The target is the transport-associated OB type 1 domain-containing protein from Helicobacter.

Target sequence: MNKIEGNLVALDSLLEISRLKVVAGDKVFFVLLLEQSLKDFMQKPLTLSFKENNILVAKKIQGAQNVFKSSILKIEEDTLFMRLSLECKEAKGGKIHALVPKNEELRELKEVDWCVLESEIMVIF

Starting binder: NKDAHLIKDFRDRNGNKVHIEIVQIDGVVTVTVTSSDPDFDPEIEITKDRDGNVEIKITVLKDGKITAVREYVIDDEGDIFQKFVPYN

Computed backbone of the complex, before any changes:
Amino acid sequence: MNKIEGNLVALDSLLEISRLKVVAGDKVFFVLLLEQSLKDFMQKPLTLSFKENNILVAKKIQGAQNVFKSSILKIEEDTLFMRLSLECKEAKGGKIHALVPKNEELRELKEVDWCVLESEIMVIF
Amino acid sequence: NKDAHLIKDFRDRNGNKVHIEIVQIDGVVTVTVTSSDPDFDPEIEITKDRDGNVEIKITVLKDGKITAVREYVIDDEGDIFQKFVPYN
């Protein structure tokens, strides 16, 4: 799983649902969580995690939250999938990994947009 | 898989206090759910995902109606992450 350390900088809540704004270096993440009483964690560190197969990758992604641009560092392949290593200074090991179906267009790119849904990011406070 | 431990306390939709304890020791996962409502019905599902992480889904019921749902993931480093799960 990918891991990113950040800080909780804003919180919006409706009933039992909270939407977290998390700053990690130059990146801003929005995260959904079923949790109450998060005000005590404001401005404190937390760990974000998300699965490699829950990342969308394309040449360009528009109109969504949690969209980031990264250089492709490495591509590993098997019969059906490509595992991309994407530069991310905020992430553990300075990179994230994205597991996607084989796509010949991605082989020719130096940079991609990647995206993770707010509901697919997991947290530890 | 490293040992892991989590305790969570919250109120369900009926206002009852729910206590969750998740323990992994020597690769064995134990989940305990208690409530201030003695007649609640907890359902606990423990599975592994395709990468070997332990996924834990806890559904709290009263008279067949869902009053809370929580989902957690234990990774191979012993970190227990909370995951968003919508329910009606």

Every structure and every effect on binding here is a computed best guess, and none has been measured.

## Design 1: R11E and Q82M

If R11E and Q82M are introduced into the binder, the predicted verdict for binding is essentially no change. On binder strand 7, Gln82 lies against the target's Leu33 and hydrogen-bonds to Glu35 and the backbone of Leu34. Methionine trades these for packing against target Glu35 and Phe125, while keeping the backbone hydrogen bond to Val123. The binder's Glu11 gains a backbone hydrogen bond to target Gln36, and its Arg70 now reaches Leu34. Gains and losses may cancel, and we keep the starting binder.

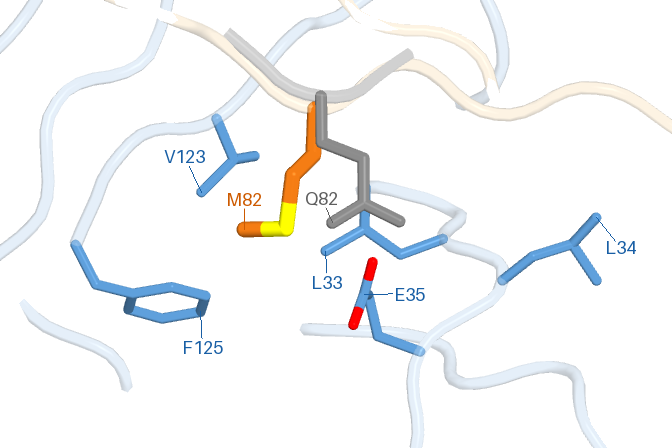
Q82M near target Leu33, Leu34, Glu35, Val123 and Phe125, with the old side chain gray, the new one orange and target residues blue. Only one of the repeated predictions is pictured each time, with dashes for its possible hydrogen bonds; the text goes by what most predictions agree on, which may be fewer bonds.

## Design 2: L6K and Y87Q

Binding of the target after L6K and Y87Q is predicted to improve. Binder position 6, on strand 1, makes no lasting contact either way. In a binder loop, Tyr87 touches target Leu34 and hydrogen-bonds to Glu16, whereas glutamine keeps only Leu34. Meanwhile, the binder's Arg13 settles against Glu16, and its Arg70 forms a salt bridge with target Glu35. Those charge pairs may explain the gain, though we cannot separate the mutations. Both are carried forward.

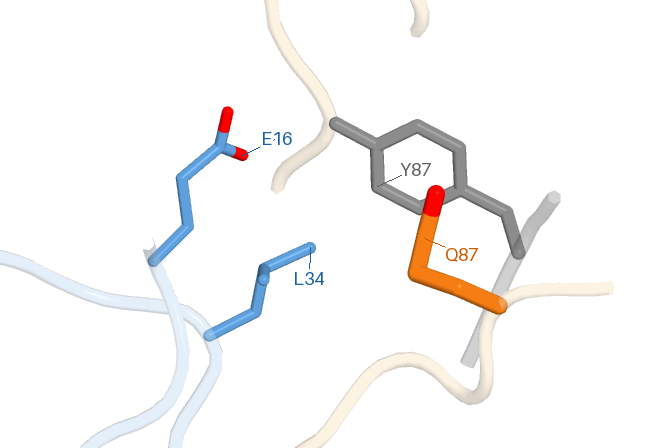
Y87Q beside target Glu16 and Leu34.

## Design 3: E55K and Q82D

Predicted affinity following E55K and Q82D turns out far lower than for the best design so far. No reliable complex emerges, so we reason from the old contacts. Glu55, on binder strand 5, pairs with target Lys51, which a lysine would probably repel. Aspartate at binder position 82 would bring a negative charge near the target's hydrophobic Leu33 and acidic Glu35. Either could be costly, and neither is kept.

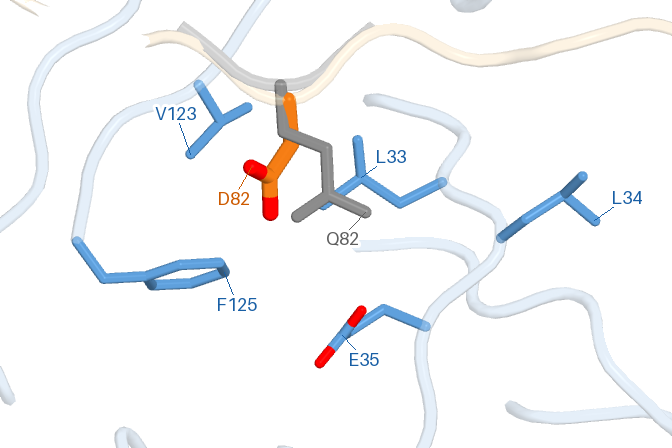
Q82D with target Leu33, Leu34, Glu35, Val123 and Phe125.

## Design 4: Q24R and R50F

With Q24R and R50F introduced, the computed verdict is improved binding. Position 24, on binder strand 2, has no stable contact before or after. The binder's loop residue Arg50 only grazes target Asn53, and phenylalanine finds no lasting partner. Elsewhere, binder Val85 comes to rest on target Leu34, but the contacts offer no direct explanation. Both mutations join the best design so far.

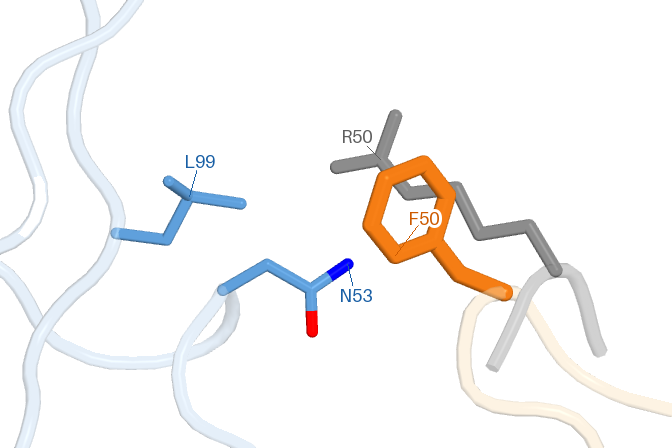
R50F with target Asn53 and Leu99.

## Design 5: F81E

Modelled binding after F81E deteriorates sharply. Phe81, on binder strand 7, covers a broad target patch made of Met1, Lys3, Thr47, Ser49, Met122, Val123 and Ile124. With glutamate there, the binder cannot be placed with confidence. Much of this patch is nonpolar, so a carboxylate would probably shed its water and get little packing in return. We keep Phe81.

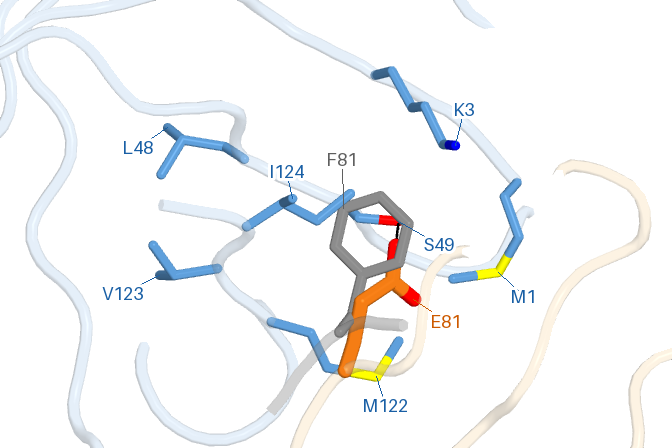
F81E among target Met1, Lys3, Ser49, Met122, Val123 and Ile124.

## Design 6: V69E

Affinity following V69E comes out higher in the prediction. On binder strand 6, valine and glutamate alike merely brush target Leu34, so the contacts don't account for the gain. Perhaps glutamate suits the surrounding solvent or charges better, but that is conjecture. V69E is carried forward.

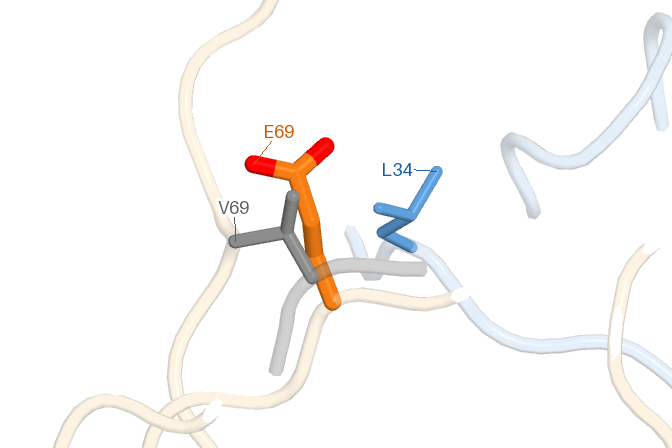
V69E beside target Leu34.

## Design 7: R70F and Q82I

If we introduce R70F and Q82I, the expected result is severely impaired binding, and no trustworthy arrangement of the two proteins appears. Both original binder residues engage target Glu35: Arg70, on strand 6, through a salt bridge, and Gln82 through a hydrogen bond. Neither hydrophobic side chain can do that, which plausibly leaves the carboxylate short of partners. We discard the pair.

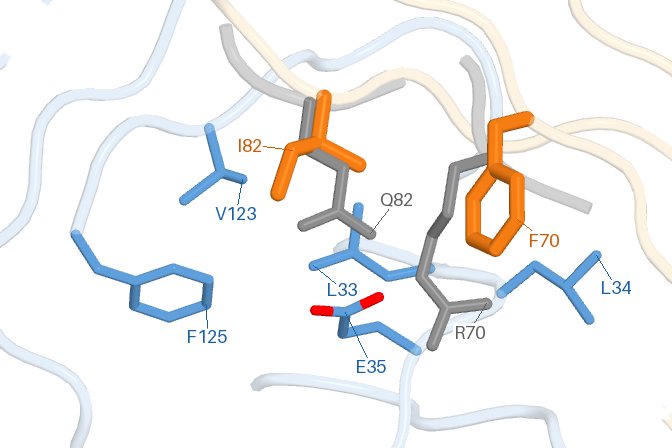
Q82I and R70F with target Leu33, Leu34, Glu35, Val123 and Phe125.

## Design 8: E69W and Q87F

Binding after E69W and Q87F is predicted to weaken. Despite its size, tryptophan at binder position 69 only skims target Leu34, as glutamate does. Binder Gln87 rests on that leucine, but phenylalanine holds no steady contact. The binder's Gln82 regains its hydrogen bond to the Leu34 backbone, apparently without making up the difference. Bigger rings buy no extra packing here, and both mutations are dropped.

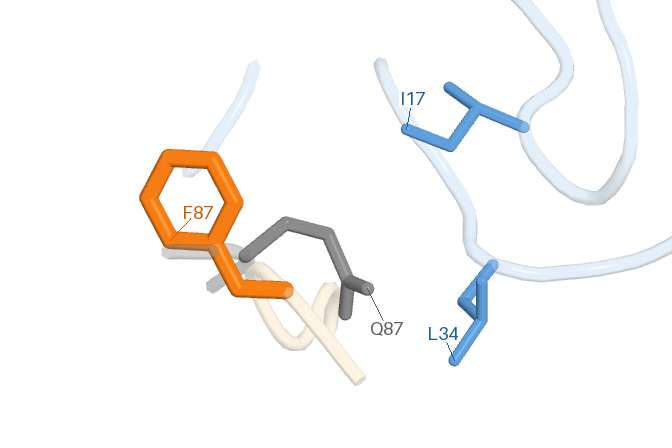
Q87F with target Ile17 and Leu34.

## Design 9: F81M and F84W

Computed affinity following F81M and F84W turns out higher. The binder's Met81 covers less than phenylalanine but retains target Met1, Ser49, Met122 and Ile124. In the following binder loop, Trp84 occupies the same site as Phe84, formed by target Ile17, Leu32, Leu33, Leu34 and Ser119. Binder Glu69 and Asp79 now lean on target Leu34 and Lys3, respectively, while binder Asp75 leaves Met1.

The larger ring may fill its site better while the flexible methionine adapts, but neither mutation is tested alone. Both enter the best design so far.

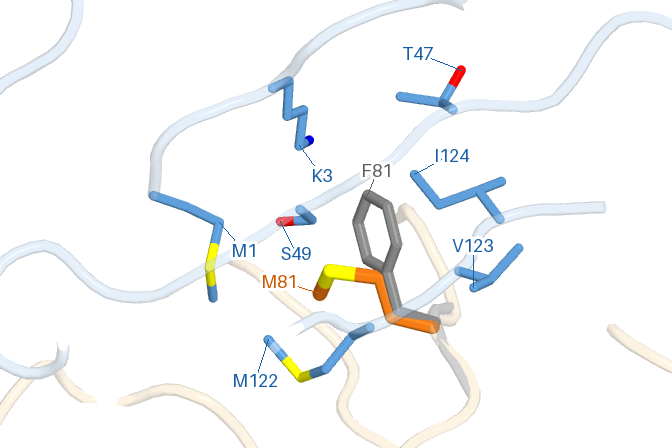
F81M among target Met1, Lys3, Thr47, Ser49, Met122, Val123 and Ile124.

## Design 10: E69K

If E69K is introduced, the predicted verdict is a large impairment. Lysine hardly reaches target Leu34, where glutamate now packs. The binder's Arg70 and Gln82 gain contacts with that leucine, but Arg70 loses its salt bridge to target Glu35. Binder Arg13 and Asp79 also lose their packing on target Glu16 and Lys3. Reversing this charge seems to unsettle the wider interface, so Glu69 stays.

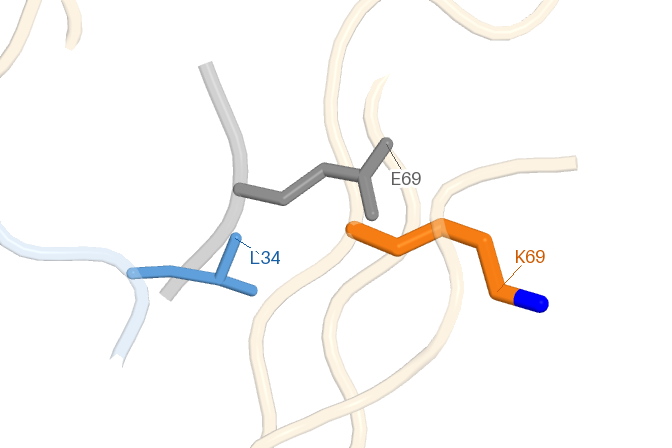
E69K beside target Leu34.

## Design 11: E69V and Q82L

Binding after E69V and Q82L deteriorates greatly in the prediction, which yields no dependable complex. Valine undoes the favorable mutation of design 6. Leucine at binder position 82 is about the size of glutamine, but lacks the amide that hydrogen-bonds to target Glu35. Both losses may contribute, and the best design so far stands.

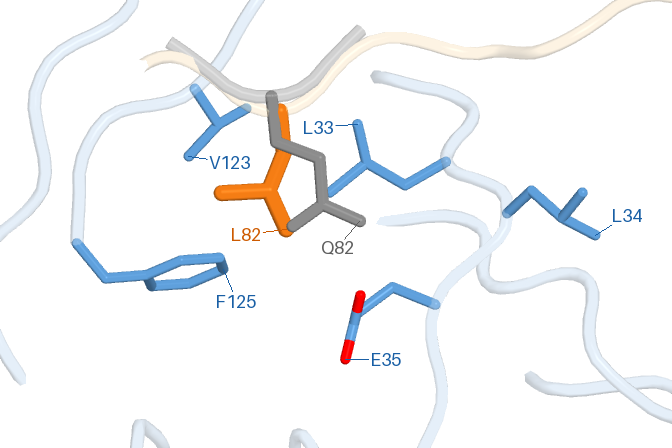
Q82L with target Leu33, Leu34, Glu35, Val123 and Phe125.

## Design 12: D75I

Modelled affinity following D75I is much lower. Asp75, on binder strand 6, forms a salt bridge with target Lys3, whereas isoleucine makes only glancing contact with Lys3 and Met1. Its binder neighbors suffer too: Glu77 loses its salt bridge to target Lys92, Asp79 its packing on Lys3, and Met81 its contact with Met1. The aspartate appears to hold this whole corner in place, and we retain it.

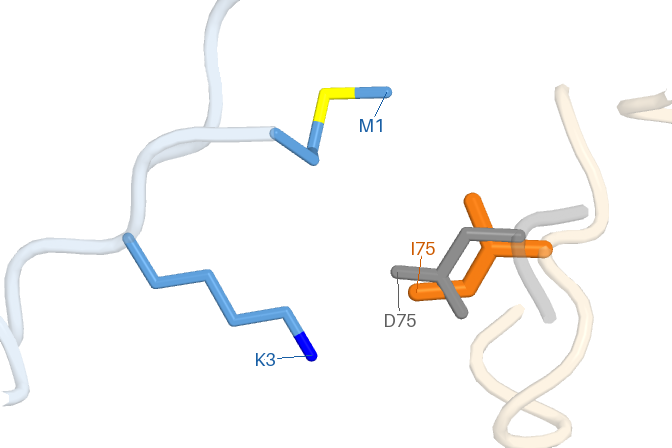
D75I beside target Met1 and Lys3.

## Design 13: E55Q and E69I

Introduce E55Q and E69I, and binding is expected to be badly impaired. Glutamine preserves the shape of binder Glu55 without its charge, and the salt bridge to target Lys51 fades to a faint touch. Isoleucine at binder position 69, although hydrophobic, engages target Leu34 less than glutamate does. Losing negative charge is a plausible cause, though we cannot divide the blame. Neither mutation is kept.

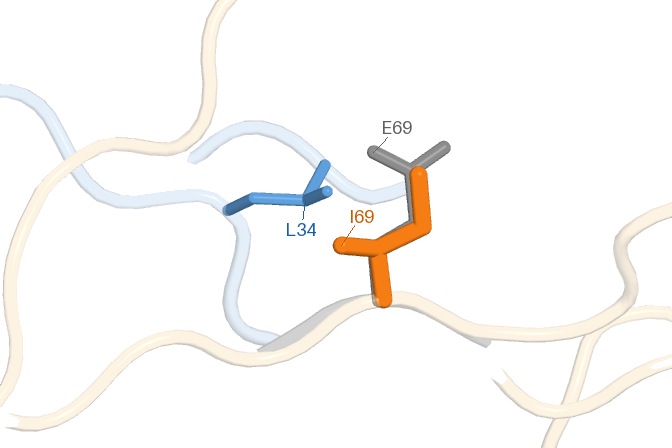
E69I beside target Leu34.

## Design 14: T67I and D79E

Predicted binding after T67I and D79E falls steeply, leaving the binder's placement uncertain. Thr67, on binder strand 6, has no regular target partner. Asp79, on strand 7, forms a salt bridge with target Lys3 and lies against Ile124. Glutamate keeps the charge but adds a methylene, so reach may matter here. Alternatively, isoleucine may disturb the binder itself. We set both aside.

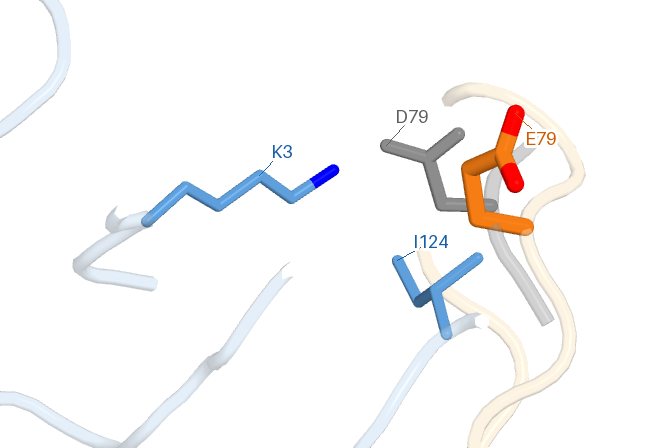
D79E beside target Lys3 and Ile124.

## Design 15: E69V and Q87F

Affinity following E69V and Q87F is computed to be lower. The binder's Glu69 and Gln87 both sit against target Leu34, and their replacements scarcely meet it. Binder Lys83 also ends up near target Lys51, where the like charges may repel. Neither mutation is adopted. Design 11 shares E69V and fares worse still, which suggests that Q82L adds a cost of its own there.

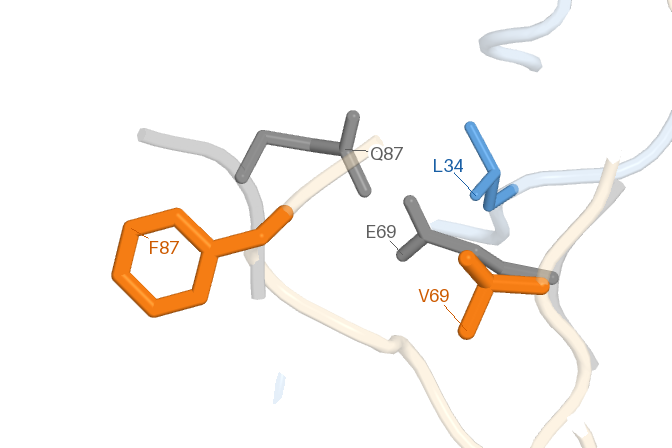
Q87F and E69V around target Leu34.

## Design 16: R13N and R70Y

If R13N and R70Y go in, the modelled verdict is a major impairment, with no convincing bound structure. The binder's loop residue Arg13 pairs with target Glu16, and its Arg70 with target Glu35. Asparagine and tyrosine can donate hydrogen bonds, but neither is positively charged. The lost salt bridges are the likely cause, and both arginines stay.

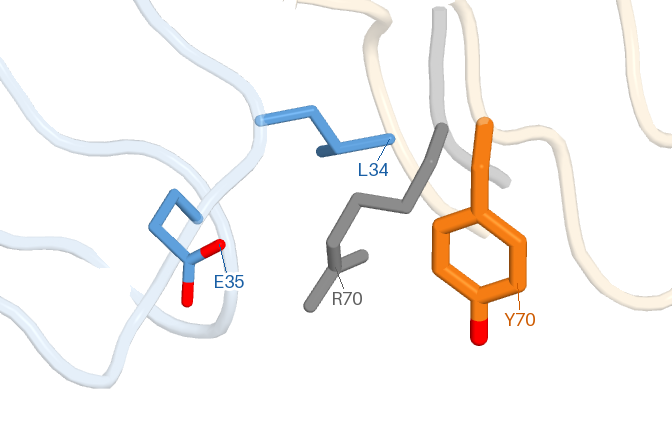
R70Y, laid onto the earlier design's pose, with target Leu34 and Glu35.

## Design 17: Q82L and Q87I

Binding after Q82L and Q87I is predicted to deteriorate severely. The binder's Leu82 keeps the backbone bond to target Val123 and the contact with Leu33, but it loses Phe125 and presses on Glu35 without a hydrogen bond. Binder Ile87 touches target Ile17 as well as Leu34, while binder Glu69 slips off Leu34. Covering Glu35 with a branched nonpolar side chain may be the problem, as design 11 also hints. Both mutations are rejected.

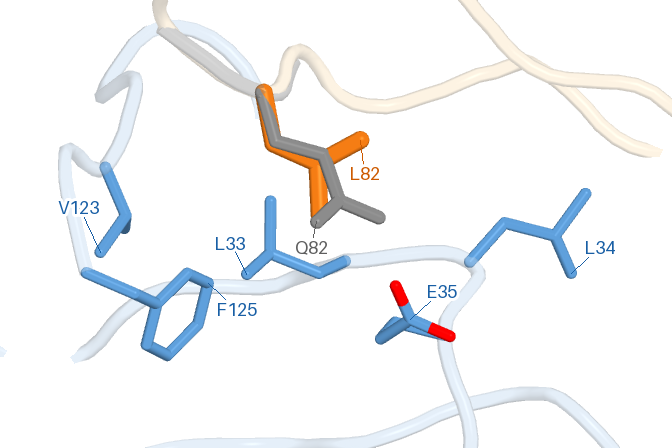
Q82L among target Leu33, Leu34, Glu35, Val123 and Phe125.

## The resulting binder

The best design overall is design 9, which carries L6K, Q24R, R50F, V69E, F81M, F84W and Y87Q. It is predicted to bind far better than the starting binder, and its interface is modelled with confidence.

Final sequence: NKDAHKIKDFRDRNGNKVHIEIVRIDGVVTVTVTSSDPDFDPEIEITKDFDGNVEIKITVLKDGKITAEREYVIDDEGDIMQKWVPQN

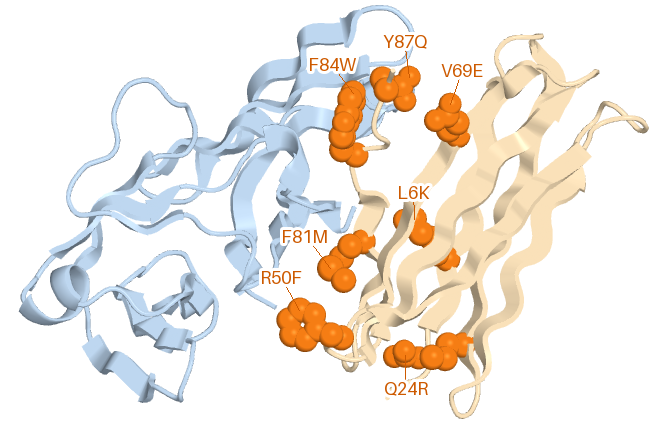
The whole final complex, with the target pale blue, the binder pale orange and side chains that differ from the start as orange spheres.

So what does this target want from a binder? The predictions favor a hydrophobic center, with methionine or phenylalanine at binder position 81 against target Met1, Met122 and Ile124, and a large aromatic at 84 against target Ile17 and Leu32 through Leu34. Met81 with Trp84 is the best pairing tried. Between them, binder Gln82 bonds to target Val123 through its backbone and to Glu35 through its side chain. Methionine is tolerated at 82 alongside R11E, but every design with leucine, isoleucine or aspartate there does far worse, always in company with another mutation.

Around that center, the predictions favor complementary charges. The binder's Asp75, Glu77 and Asp79 surround target Lys3, and its Asp49 and Glu55 meet target Lys51. Binder Arg13 answers target Glu16, while binder Lys8 and Arg70 answer target Glu35. Beside target Leu34, the favored binder residues are polar: glutamate at 69 and glutamine at 87.

What the predictions discourage is putting an acid at binder position 81 or a lysine at 69, removing the salt-bridging side chains, and making positions 69 and 87 hydrophobic simply because a target leucine lies nearby.